The target is an acyl carrier protein from Actinomycetes: MSLRADLYADITGFLTAKCDADPDELSAESDLYNDIGIDSLDLVAMAQTLQGAYGISMDDERIGSLRTVGDVLEFAVSKVETTATV

The starting design is a 92-residue minibinder: SRFLKEMKKLAKKNKMSDKDLEELVKFILKAAYMGDVKGAWQGFRILKLAIKESGGKDKKVVIDILEKEEKKAKSEEQRRLAQKLIPLVEAI

Predicted structure:
């Protein structure tokens, strides 16, 4: 299973389990705030979860500009790939 | 921010007073209320560091602060944010 698929599953799983997102309506285009309705602490919790699961740092000022599930996915993929190059 | 850099320095040395913890919690809640995701996240990471450096002792202090902030919240949104931060801290 690919890194991208694993990350997508973890992101959507978090949104479903912790943020009451409807799994049938989730896609990469889903807006975190307007479609799903998360707040800043939900994003903090998701970032904390991803950091623990993948050993990555989400300490980047761009975290405040993430809008969609796809934005989070691409951000996390980039961080994993950068960390893996050690 | 200069505030967060100072808090991180104190947390690393296990020198966060109860007042310092209160100010950091208030910073996190204010940042979350204002939609400042970066500020909220950076503050939470420092809070986590402080709790871990205290051997877990500061966790109860932070929970007590959050319960107080919940009770004095002036809006439903502020109350909800305080309520939401409690389990994040408990999971540390």

The site combines a hydrophobic helical patch (target L41, L43, V44 and A45) with polar Q48 and Q51 and acidic D39, D42, D59 and E61. The binder meets it with A32 on helix 2, a stretch of helix 3 from V37 to K48, and R80, L81, K84 and L88 on helix 5.

All structures and outcomes here are computed predictions, with no binding measured. Each mutant is made from and compared with the baseline, the best design so far.

## Mutant 1: D36Q, V37L, A40V

Together, these substitutions leave predicted binding about as it was. On helix 3, L37 keeps valine's contacts with target S40 and L43 and adds G64, while V40 settles against target S40. Loop residue 36 loses its faint contact with that serine. The starting design remains the baseline.

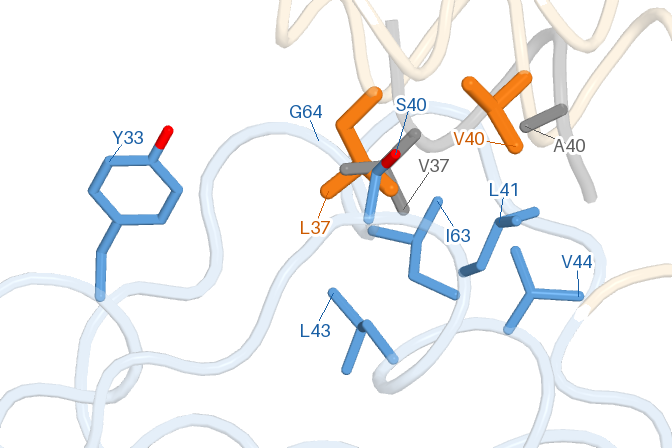
V37L and A40V near target S40, L43, V44 and G64, with old side chains gray, new ones orange and target residues blue. Each close-up shows one of several predicted models, with close polar atoms joined by dashes; the description keeps to bonds found in a majority of the models.

## Mutant 2: L85Y

The L85Y mutant is predicted to bind less avidly than the baseline. L85, on helix 5, only grazes target L41, yet with tyrosine there the binder cannot be placed reliably. The larger, more polar ring may not fit beside that leucine.

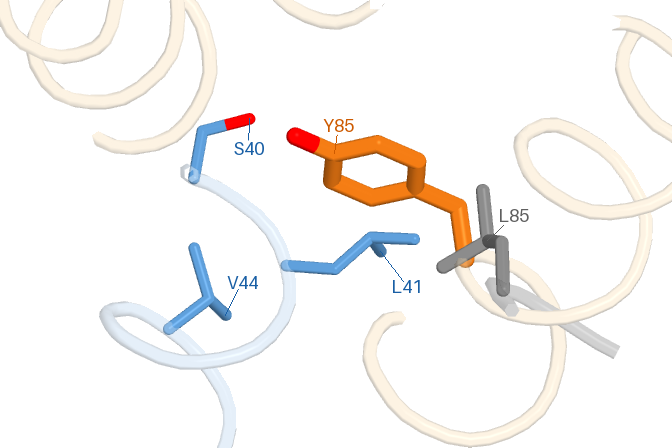
L85Y near target S40, L41 and V44.

## Mutant 3: A32T, W41H, F44E

With these three substitutions, predicted binding deteriorates sharply, and no dependable complex emerges. In the baseline, A32 rests on target L41, W41 spans a surface including target V44, A47 and M58, and F44 covers target V44 and Q48. Making all three more polar probably spoils hydrophobic packing, though their shares cannot be separated.

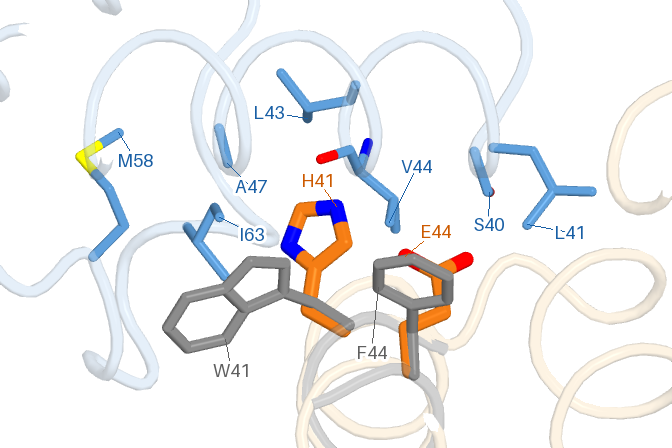
W41H and F44E, overlaid on the baseline pose, near target V44, A47 and M58.

## Mutant 4: G35V, W41R

The prediction for G35V with W41R is a large setback. Loop residue G35 originally brushes target S40; the mutant's position on the target is uncertain. Valine could strain the loop, or arginine could be a poor replacement for tryptophan's broad ring.

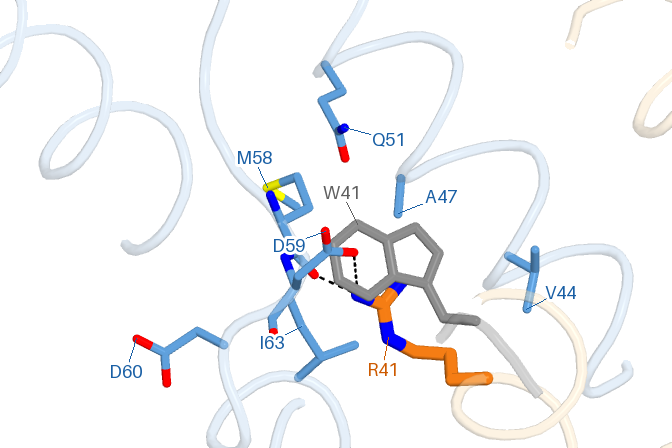
W41R near target V44, Q51, M58 and D59.

## Mutant 5: V37F, L88K

What V37F and L88K do is reduce predicted binding, leaving no clear binding mode. Phenylalanine may crowd the place V37 occupies against target S40 and L43. Alternatively, lysine's charge may be unwelcome where L88 meets the nonpolar target A45.

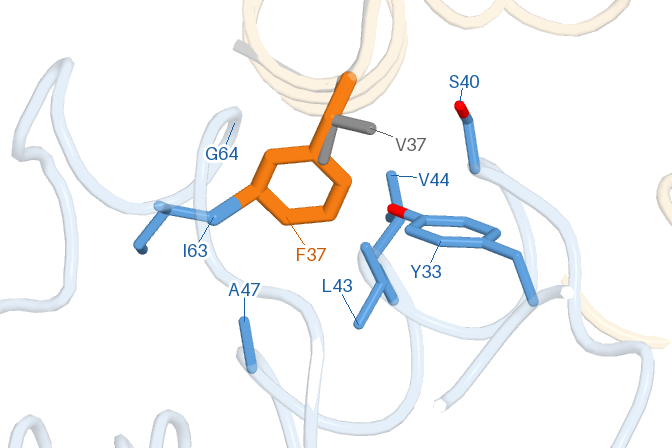
V37F near target S40, L43 and I63.

## Mutant 6: A40W

A40W is predicted to weaken binding relative to the baseline. The alanine makes only glancing contact with target V44, and the mutant has no trustworthy placement. Since valine is tolerated here in mutant 1, the space probably allows only modest growth.

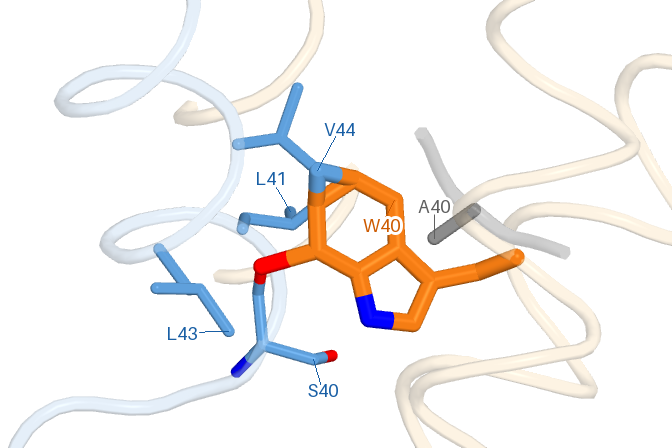
A40W near target S40, L41, L43 and V44.

## Mutant 7: K38R

With K38R, predicted binding holds steady. Arginine preserves this helix 3 position's packing and salt bridge with target E61, as befits an exchange of positive side chains. A new hydrogen bond from binder K48 to target Q48 brings no evident benefit.

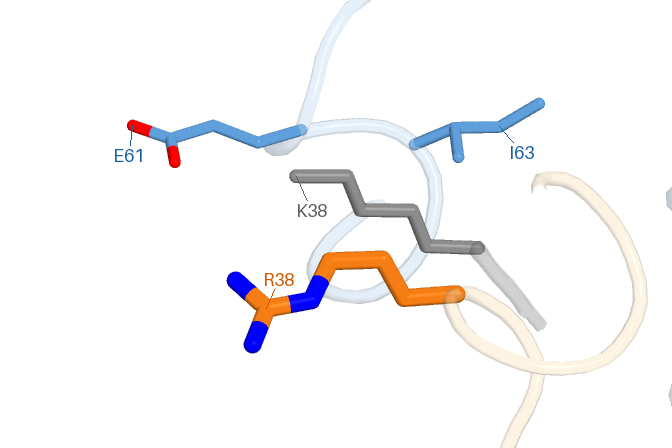
K38R near target E61 and I63.

## Mutant 8: A40L, W41K, K84R

In sum, this trio is a predicted setback. The baseline has W41's broad packing and K84's salt bridges to target D39 and D42, but the mutant's geometry is too uncertain to say what replaces them. Extra bulk at binder position 40 could also contribute.

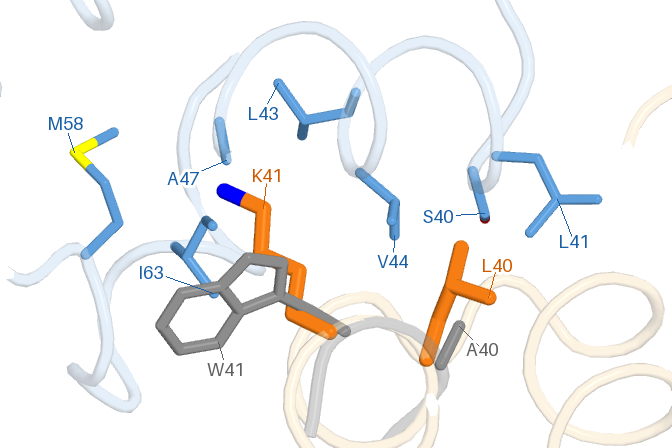
W41K and A40L, overlaid on the baseline pose, near target V44, A47 and M58.

## Mutant 9: K9A, Y33F, V37A

These substitutions essentially leave modelled binding unchanged. Binder positions 9 and 33, on helices 1 and 2, make no lasting target contact before or after. A37 gives up target L43 but gains a backbone hydrogen bond with target S40, and binder L85 and L88 pick up packing on target L41 and V44, perhaps compensating.

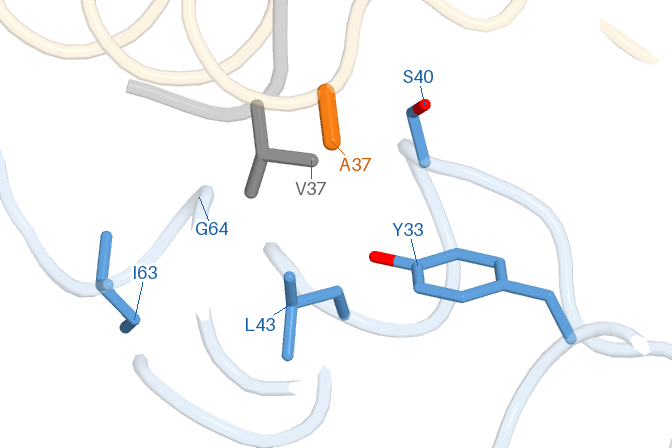
V37A near target S40, L43 and G64.

## Mutant 10: L88V

The L88V mutant is expected to bind about as well as the baseline. Valine still reaches target A45 from helix 5, so a shorter hydrophobic side chain seems sufficient. The baseline is still the starting design.

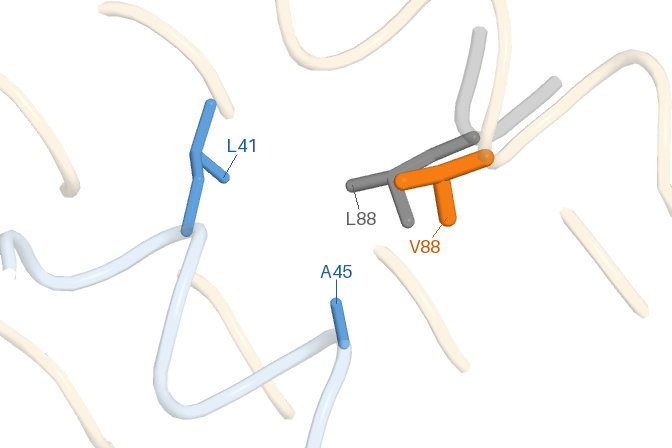
L88V near target L41 and A45.

## Mutant 11: K8A, K38A

With K8A and K38A, predicted binding improves. Position 8, on helix 1, has no stable target contact either way. A38 loses the salt bridge to target E61 and merely skims target E61, I63 and G64, so the contacts do not explain the gain. Both substitutions enter the baseline.

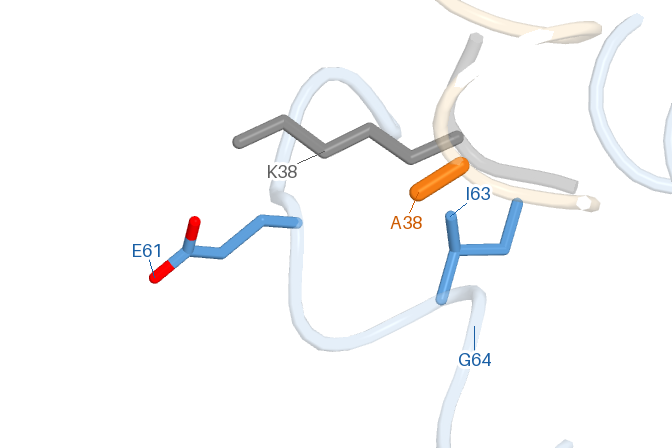
K38A near target E61, I63 and G64.

## Mutant 12: A32L, D36I, W41Q

The computed result for this combination is a setback, without a reliable bound arrangement. Baseline W41 lies across target V44, A47, Q48, Q51 and M58, hydrogen bonding to the M58 backbone. Losing that ring might matter, but so might crowding target L41 with L32 or putting isoleucine in the loop beside target S40.

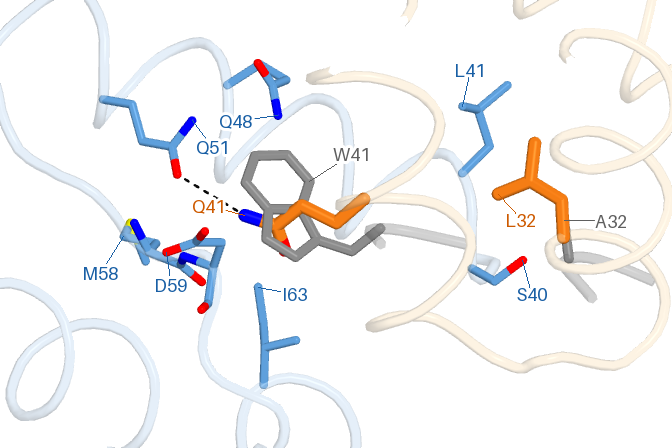
W41Q and A32L near target L41, Q48, Q51 and M58.

## Mutant 13: K84H

What K84H does is weaken predicted binding. On helix 5, lysine forms salt bridges with target D39 and D42. Histidine hydrogen bonds to both and touches target L41, but it is mostly uncharged at neutral pH. This acidic pair appears to prefer a full positive charge.

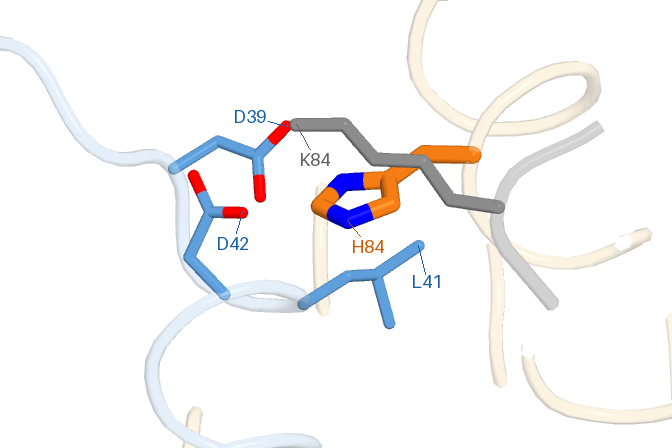
K84H near target D39, L41 and D42.

## Mutant 14: L24I, W41Q, Q42S

This mutant is predicted to bind more avidly than the baseline. Q41 sheds tryptophan's packing but keeps the hydrogen bond to the backbone of target M58. Next along helix 3, S42 hydrogen bonds to target D59, where glutamine had no steady partner. Position 24, on helix 2, stays off the interface.

The new bond may help, though no substitution is isolated. Tryptophan is evidently dispensable here, which shifts suspicion in mutant 12 toward A32L or D36I. L24I, W41Q and Q42S all carry forward.

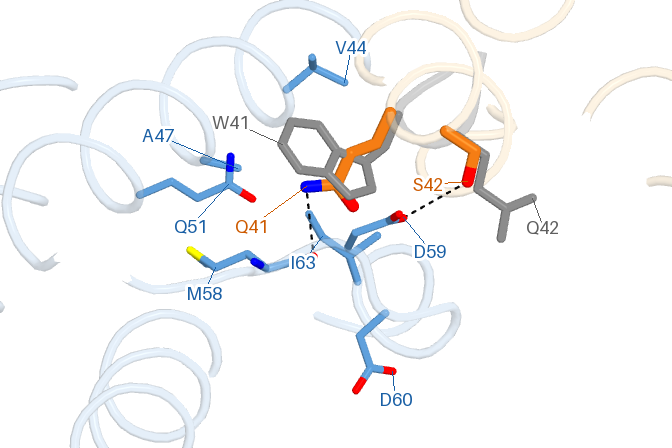
W41Q and Q42S near target Q51, M58 and D59.

## Mutant 15: D36N

Modelled binding holds level with D36N. Aspartate and asparagine both just brush target S40 from the loop, so the charge here seems to matter little. The baseline keeps D36.

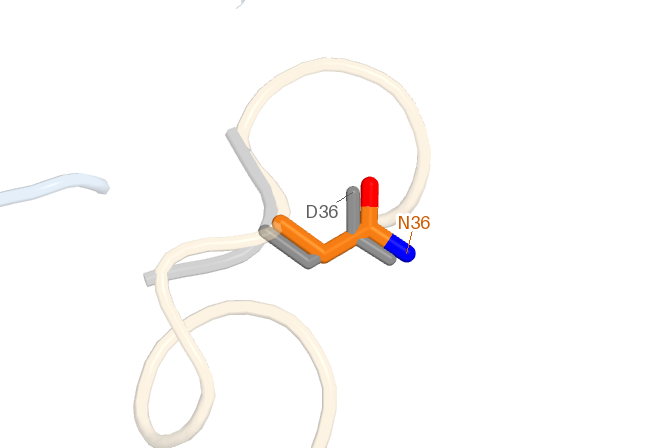
D36N, with no target residue close enough to be drawn.

## Mutant 16: A32E

A32E amounts to a large predicted setback, with no convincing placement on the target. Alanine's methyl group sits against target L41, where glutamate would bring both bulk and charge to a hydrophobic contact. A snug fit here would also be consistent with the losses in mutants carrying T32 or L32.

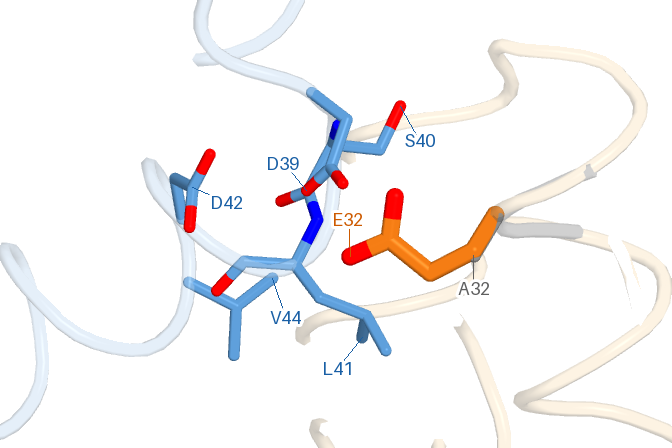
A32E, overlaid on the baseline pose, near target D39, L41 and D42.

## Mutant 17: R45E

What R45E does is boost predicted binding greatly. This helix 3 position loses its salt bridge to target D59, but glutamate still lies against that residue and hydrogen bonds to target Q48 and Q51. Binder Q41 also switches its hydrogen bond from target M58 to Q48. This network plausibly outweighs the lost charge pair, even on an acidic target. R45E joins the baseline.

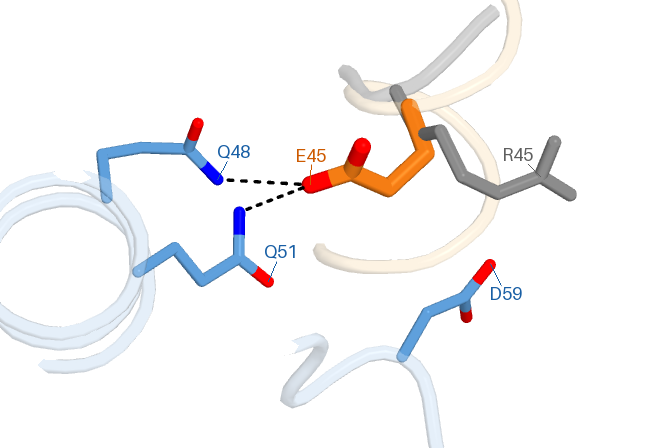
R45E near target Q48, Q51 and D59.

## Mutant 18: A32M, A40L, E45N

This mutant is expected to bind far less avidly than the baseline, and its contacts cannot be assigned with confidence. M32 and L40 may crowd target L41 and V44, while the shorter, neutral N45 may miss glutamate's bonds to target Q48 and Q51. None is kept.

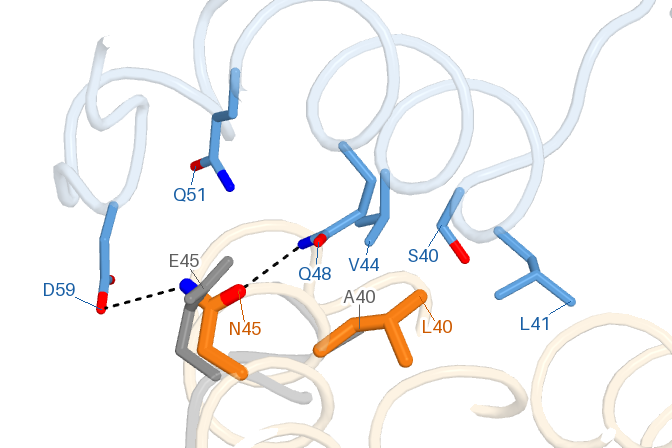
E45N and A40L near target V44, Q48, Q51 and D59.

## The final design

The best design overall is mutant 17, which carries K8A, L24I, K38A, W41Q, Q42S and R45E. Its interface is modelled with confidence, and it is predicted to bind far better than the starting design.

Its sequence is: SRFLKEMAKLAKKNKMSDKDLEEIVKFILKAAYMGDVAGAQSGFEILKLAIKESGGKDKKVVIDILEKEEKKAKSEEQRRLAQKLIPLVEAI

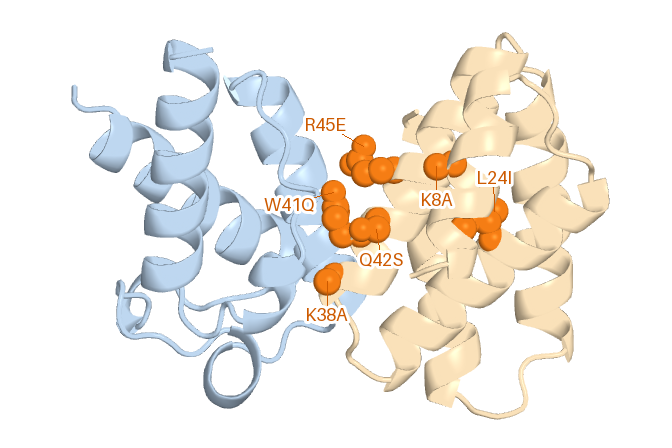
The whole final complex, with the target pale blue, the binder pale orange and side chains that differ from the start as orange spheres.

## What this target wants

The predictions favor close nonpolar packing on the target's helical patch. Binder A32 and L81 meet target L41, V37 meets target L43 and I63, F44 covers target V44, and leucine or valine at 88 reaches target A45. Small side chains are preferred at binder positions 32 and 40, while 37 appears to accept alanine, valine or leucine.

Around that patch, the predictions favor specific polar partners: positive K84 for target D39 and D42, Q41 and E45 for target Q48 and Q51, and S42 for target D59. Single substitutions support K84 and E45, whereas Q41 and S42 are supported only as part of a group. A salt bridge from binder position 38 appears unnecessary.

The predictions argue against glutamate at binder position 32, large rings at 40 or 85, and histidine at 84. Other enlargements at 32, leucine at 40 and basic residues at 41 are also suspect, although they appear only in combinations.